Engineer: The target is the bacterial ATP synthase epsilon chain: MAAYQCDIVTPEAQLYSSEAEMVVVPGVEGEMGFLKGHEPLVSALADGDVRIKNPGSDEVTHIVVQGGYVQVSGHKVIILADRAKAKADIDVADAKAKLADVEAKLAGMSAEEAAKTTLPADKAWYEVLVKVAQAA

The starting minibinder is: GERIEAYKILPLEEALDELDEAIERVDSGEVRIASVLVIVEYKEGPPEIFQAPVGDNADALKKLFKAVEKADDPKVRRVWVLIIV

How does it sit?

Analyst: Every structure and binding effect here is predicted, not measured. The binder lays its four-stranded sheet against the target's strands. Binder Ile4, Ala6, Trp80, Leu82 and Ile84 cover a hydrophobic patch around target Val9, Pro11, Ile78 and Leu80, while binder Leu37, Ile39, Glu41 and Ile49 meet target Val42, Tyr69 and Gln71. Salt bridges join binder Glu2 to target Lys76, and binder Lys8 and Arg78 to target Asp82.

Engineer: Taking that binder as the parent, would p.Arg78Asn compromise its hold?

Analyst: Yes, probably severely. Binder Arg78, on strand 4, pairs with target Asp82, and a short, neutral asparagine cannot replace that salt bridge. The variant has no reliable pose, so the lost charge is an inferred cause.

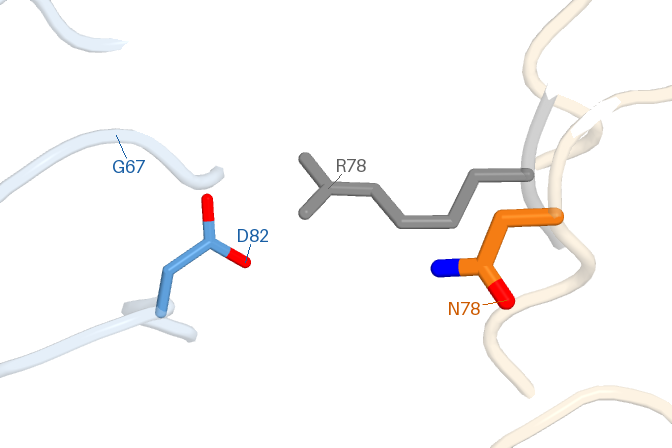
The p.Arg78Asn site, with the old side chain gray, the new one orange, and target Gly67 and Asp82 blue. Throughout, dashed lines are the polar contacts of just the one model drawn; the text follows the consensus of the predictions, so the two can differ.

Engineer: Does p.Leu82Lys compromise binding relative to the parent?

Analyst: Yes, predicted binding is far weaker. Binder Leu82, on strand 4, rests against target Ile78 and Leu80. No dependable placement emerges with lysine, plausibly because burying a charge on that greasy surface is costly.

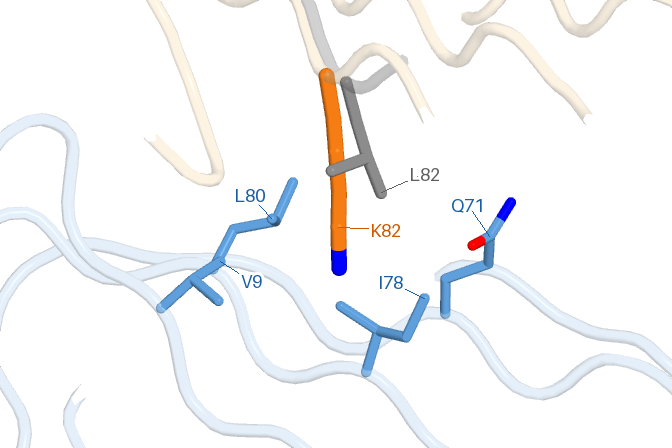
The p.Leu82Lys variant laid onto the parent's pose, with target Val9, Gln71, Ile78 and Leu80.

Engineer: Is p.Pro74Ser beneficial, detrimental or neutral?

Analyst: Beneficial in the prediction, and it becomes the parent. Neither residue at this loop position keeps contact with the target. Elsewhere, binder Tyr7 gains packing against target Val9, Thr10 and Pro11, while binder Ile4 leaves target Asp7, binder Lys8 leaves target Pro11, and binder Glu41 loses its hydrogen bond to target Tyr69. A more flexible loop may let the sheet resettle.

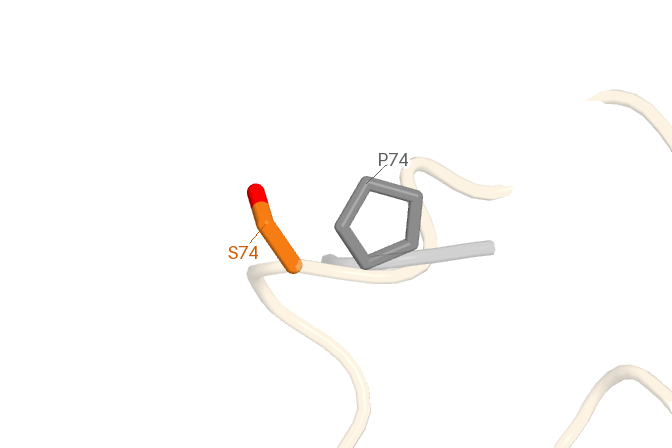
The p.Pro74Ser site, with no target residue close enough to draw.

Engineer: What does p.Arg78Trp do to binding strength?

Analyst: Computed strength decreases. The salt bridge to target Asp82 disappears and tryptophan finds no lasting contact in exchange, again suggesting that the charge pair matters.

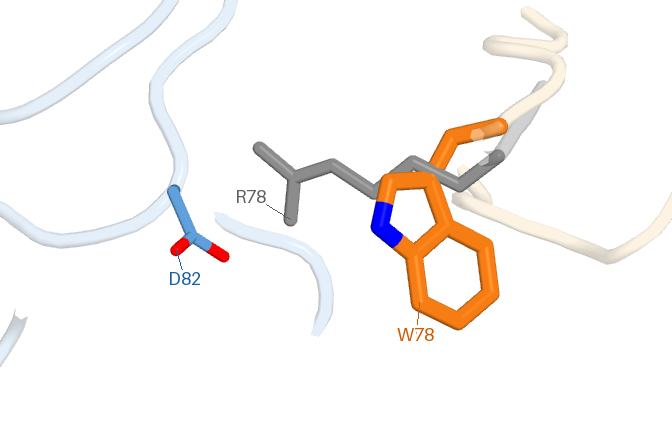
The p.Arg78Trp site with target Asp82.

Engineer: Does p.Ile4Val/p.Arg78Lys improve on the parent?

Analyst: No, predicted binding declines sharply. On strand 1, the smaller valine keeps target Ile78 but loses target Val9, while lysine still pairs with target Asp82. Other contacts shift too, with binder Tyr7 leaving target Leu80 and binder Trp80 leaving target Tyr69. Keeping the charge is not enough here, though either mutation could be responsible.

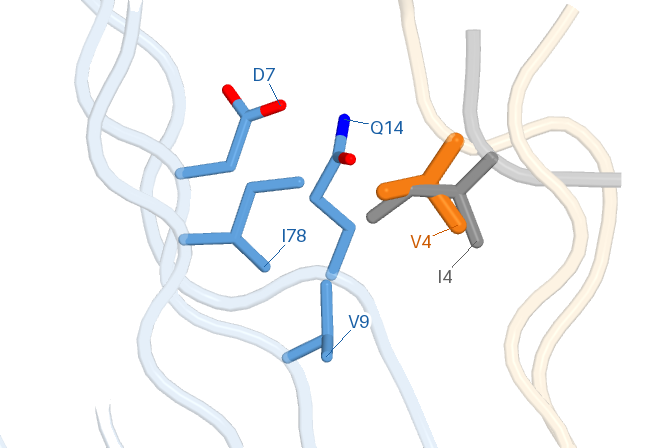
The p.Ile4Val site with target Asp7, Val9, Gln14 and Ile78.

Engineer: Would p.Ile9Leu/p.Leu82Trp loosen the hold?

Analyst: Yes, it is expected to loosen greatly, and no trustworthy pose remains. In the parent, binder Ile9 on strand 1 touches target Pro11, and binder Leu82 fits against target Ile78 and Leu80. Tryptophan may be too bulky there, but its effect is not isolated.

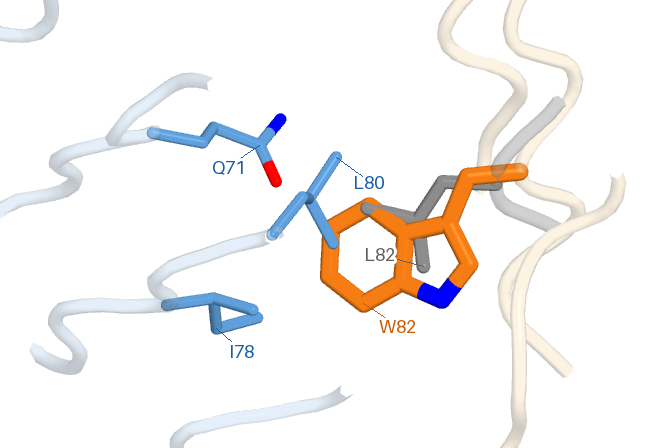
The p.Leu82Trp site with target Gln71, Ile78 and Leu80.

Engineer: Does p.Ile4Leu/p.Pro47Ile compromise binding?

Analyst: Yes, heavily, as modelled. Binder Leu4 keeps target Val9 but loses target Ile78, whereas binder loop position 47 touches target Tyr69 with either residue. The contacts cast suspicion on leucine's different branching, without proving it.

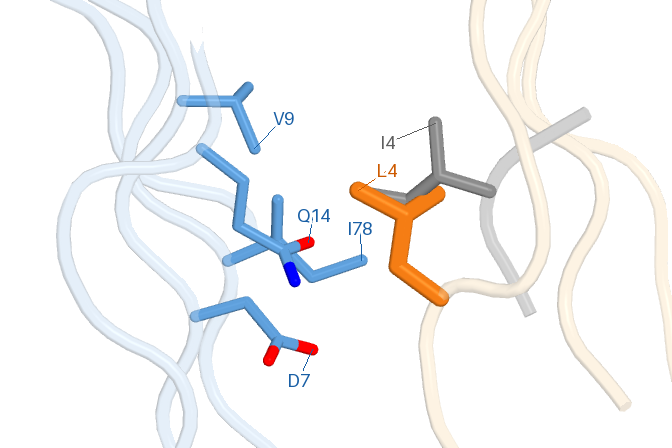
The p.Ile4Leu site with target Asp7, Val9, Gln14 and Ile78.

Engineer: Which label fits p.Gln51Ile: beneficial, detrimental or neutral?

Analyst: Detrimental, by prediction. Binder Gln51, on strand 3, grazes target Val42 and Gln71, while isoleucine only brushes the valine. A polar tip may suit the neighbouring target glutamine better, although such faint contacts explain little.

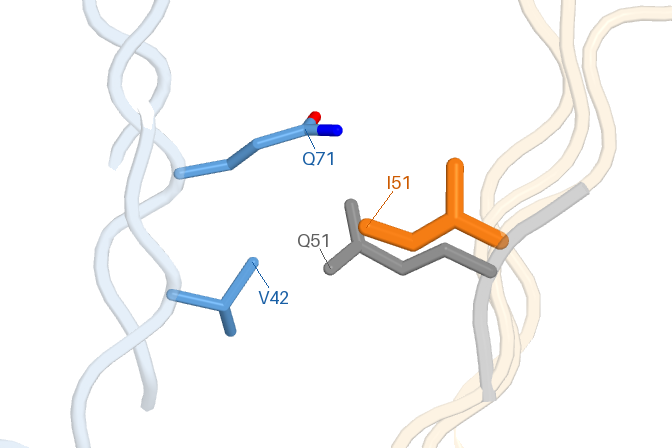
The p.Gln51Ile site with target Val42 and Gln71.

Engineer: How does p.Ile4His affect binding strength?

Analyst: Predicted strength falls steeply. Histidine gives up isoleucine's packing against target Val9 and Ile78 and merely skims target Lys76. Binder Glu41 regains target Tyr69, but binder Leu37 loses target Val42. A polar ring seems a poor cover for this hydrophobic patch.

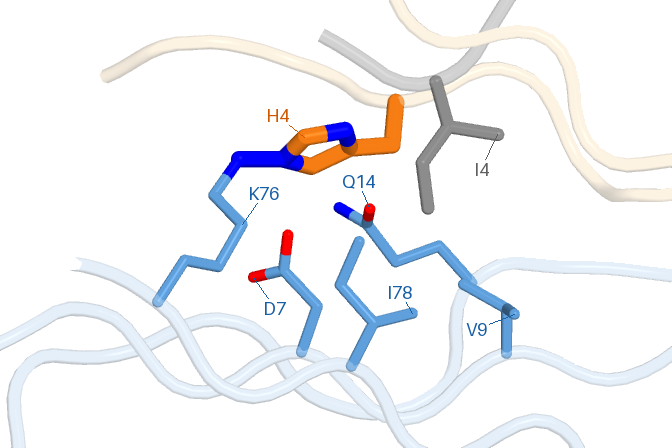
The p.Ile4His site with target Asp7, Val9, Gln14, Lys76 and Ile78.

Engineer: Compared with the parent, does p.Ala6Ser/p.Ile84Val bind better?

Analyst: Yes, modelled binding improves, and both mutations carry forward. Binder position 6, on strand 1, has no persistent contact in either parent or variant, and valine on strand 4 retreats to a light touch on target Ile78. Binder Ile4 regains target Asp7 and binder Gln51 hydrogen-bonds to target Gln71, though binder Leu37 loses target Val42. The gain may be indirect, and neither mutation can be credited alone.

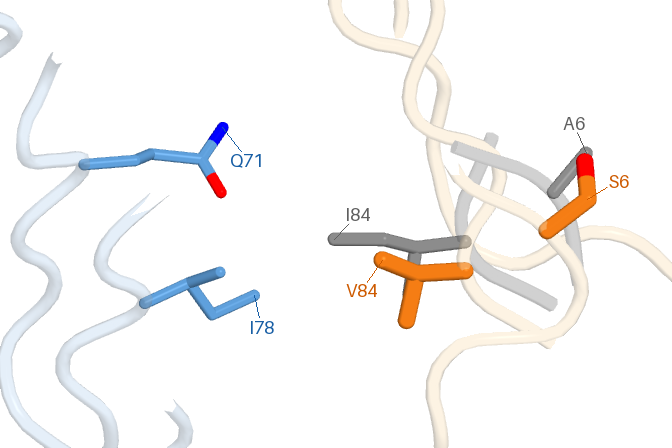
The p.Ala6Ser/p.Ile84Val sites with target Gln71 and Ile78.

Engineer: Would p.Tyr7Arg compromise the hold?

Analyst: Unlikely; it is predicted to tighten, making this the parent. On strand 1, tyrosine lies against target Val9, Thr10, Pro11 and Leu80 and hydrogen-bonds to the backbone of target Ala81. Arginine instead lies along target Val9 and Ala13 and bonds to the backbone of target Thr10 and Pro11, which may suit its long reach and hydrogen-bond donors. Binder Glu41 also recovers its bond to target Tyr69.

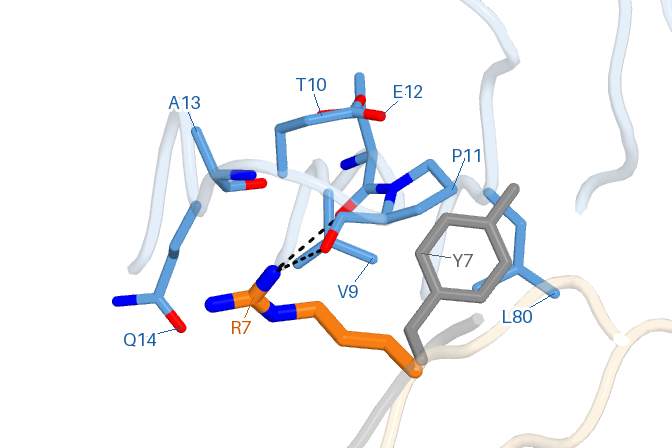
The p.Tyr7Arg site with target Val9 through Gln14 and target Leu80.

Engineer: Does p.Pro47Ile alone compromise binding?

Analyst: No, predicted binding roughly matches the parent, which stays. Both residues lean on target Tyr69. This suggests p.Ile4Leu drives the earlier paired loss, although the parent has since changed.

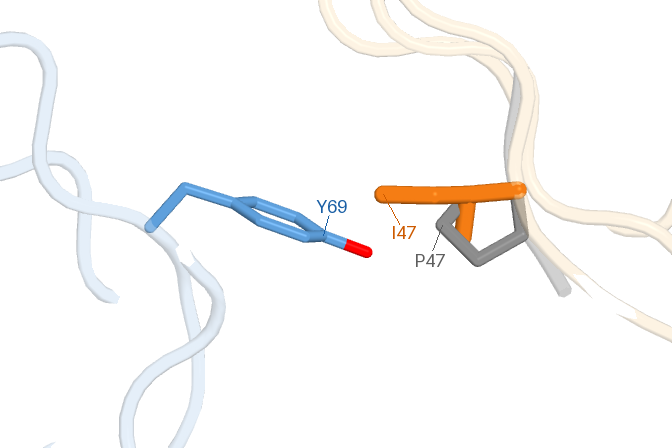
The p.Pro47Ile site with target Tyr69.

Engineer: How would you label p.Trp80Leu?

Analyst: About neutral, as computed, so the parent stands. Binder Trp80, on strand 4, spans target Pro11, Tyr69, Leu80, Ala81 and Asp82; leucine keeps only target Tyr69 and Leu80. Among other shifts, binder Arg7 gains a hydrogen bond to the backbone of target Ala13, and binder Gln51 loses its bond to target Gln71. A smaller hydrophobic residue apparently suffices.

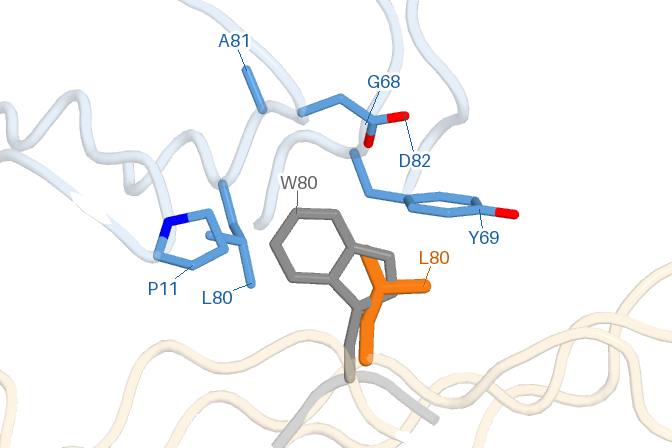
The p.Trp80Leu site with target Pro11, Tyr69, Leu80, Ala81 and Asp82.

Engineer: What is the impact of p.Arg77Lys?

Analyst: Expected binding strength is essentially unaffected, and the mutation is not kept. Both residues are positive, and neither steadily engages the target from this strand 4 position.

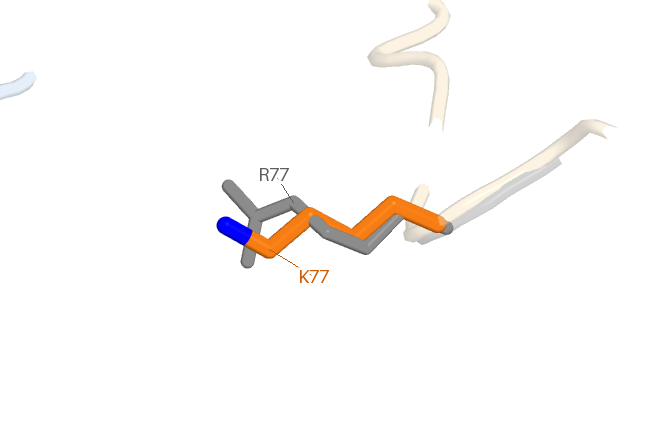
The p.Arg77Lys site, with no target residue near enough to show.

Engineer: Does p.Ile39Phe/p.Trp80Asp improve binding?

Analyst: No, predicted binding drops a long way. Binder position 39, on strand 2, moves from target Tyr69 to target Gln71 and Leu80. Aspartate loses tryptophan's broad packing and scarcely reaches target Leu80, and binder Ile4 comes off target Asp7 and Ile78. An acid on a hydrophobic surface near target Asp82 is plausibly unfavorable, but the larger phenylalanine may contribute.

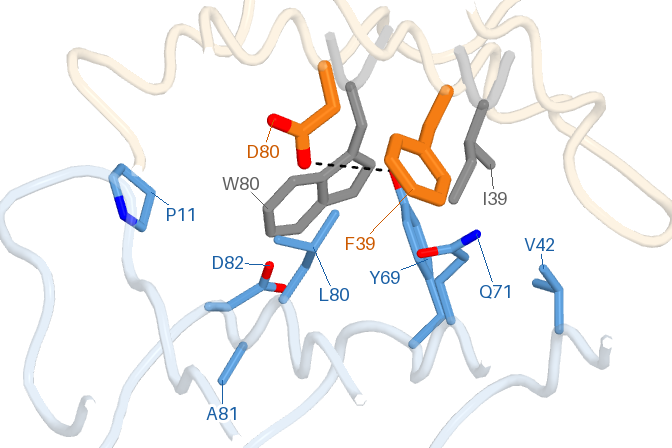
The p.Ile39Phe/p.Trp80Asp sites with target Pro11, Tyr69, Gln71, Leu80 and Asp82.

Engineer: Would p.Glu41Tyr/p.Trp80Gln weaken the hold?

Analyst: Yes, drastically in the prediction, leaving no convincing pose. Tyrosine replaces the strand 2 glutamate that hydrogen-bonds to target Tyr69, and polar glutamine replaces the ring covering target Tyr69 and Leu80. Either change could explain it.

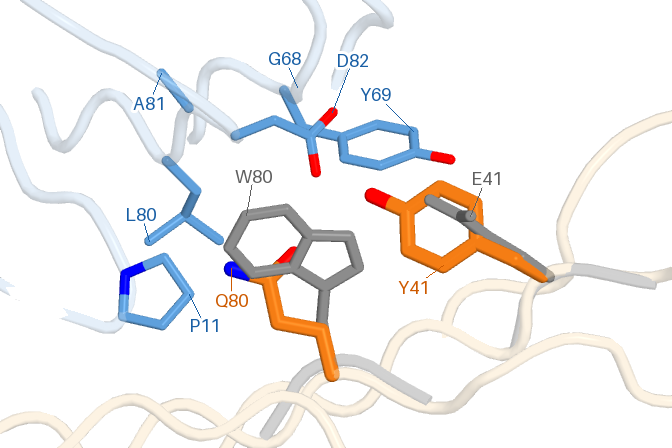
The p.Glu41Tyr/p.Trp80Gln variant laid onto the parent's pose, with target Pro11, Tyr69, Leu80 and Asp82.

Engineer: Does p.Arg7Tyr/p.Trp80Leu compromise binding?

Analyst: No, it is a predicted improvement and becomes the parent. Restored binder Tyr7 trades arginine's backbone hydrogen bonds for packing across target Val9, Thr10, Pro11 and Leu80, while binder Leu80 keeps only target Tyr69. Arginine is favored alongside tryptophan, and leucine is neutral alongside arginine, so the positions appear coupled. Perhaps tyrosine fits better once the bulky tryptophan stops sharing its patch.

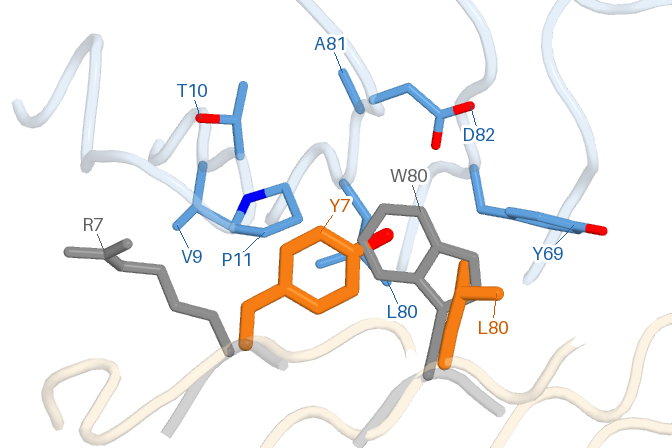
The p.Arg7Tyr/p.Trp80Leu sites with target Val9, Thr10, Pro11, Tyr69 and Leu80.

Engineer: Is p.Ile49Val/p.Gln51Glu beneficial, detrimental or neutral?

Analyst: Roughly neutral as modelled, leaving the parent unchanged. On strand 3, valine still meets target Val42 and glutamate still hydrogen-bonds to target Gln71, so both roles seem preserved.

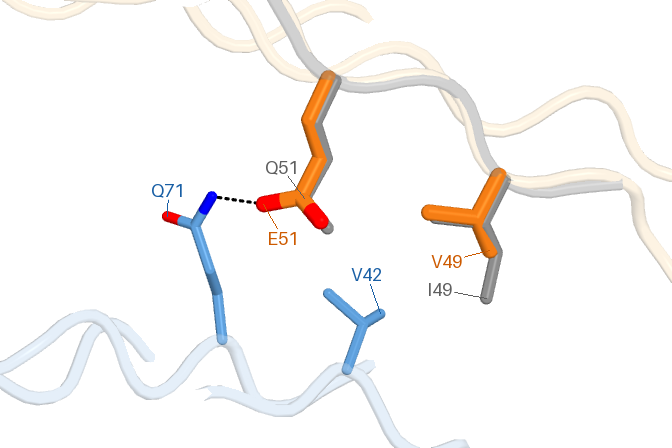
The p.Ile49Val/p.Gln51Glu sites with target Val42 and Gln71.

Engineer: Which design ranks best overall?

Analyst: The one carrying p.Ala6Ser/p.Pro74Ser/p.Trp80Leu/p.Ile84Val, predicted to bind far better than the start, with a confidently modelled interface: GERIESYKILPLEEALDELDEAIERVDSGEVRIASVLVIVEYKEGPPEIFQAPVGDNADALKKLFKAVEKADDSKVRRVLVLIVV

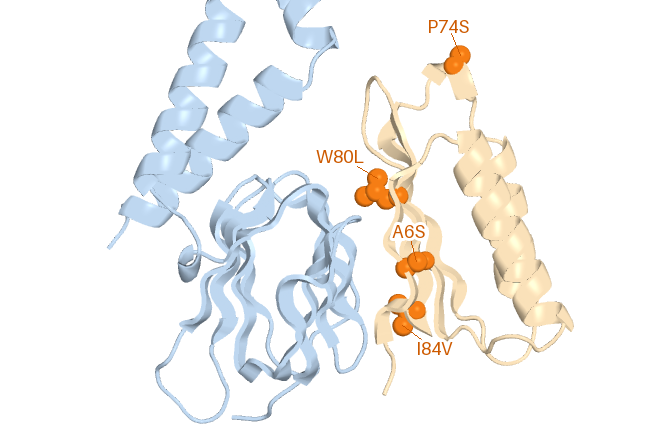
The whole final complex, with the target pale blue, the binder pale orange, and side chains that differ from the start as orange spheres.

Engineer: What does this target want from a binder?

Analyst: The predictions favor closely fitted hydrophobic cover: binder Ile4 on target Val9 and Ile78, binder Leu82 on target Ile78 and Leu80, and binder Tyr7 and Ile9 around target Pro11. Binder Ile39, Pro47 and Leu80 gather on target Tyr69, with binder positions 7 and 80 best chosen together. They also favor polar partners around that cover: binder Arg78 for target Asp82, binder Glu2 for target Lys76, binder Glu41 for target Tyr69, and binder Gln51 for target Gln71.

Binder positions 47, 49 and 77 tolerate the replacements tried, and changes away from direct contact can help. The predictions argue against replacing binder Ile4 or Arg78, or putting lysine at binder position 82 or isoleucine at 51. On the less certain evidence of paired mutations, they also disfavor a bulky ring at binder position 82 and a polar or acidic side chain at 80.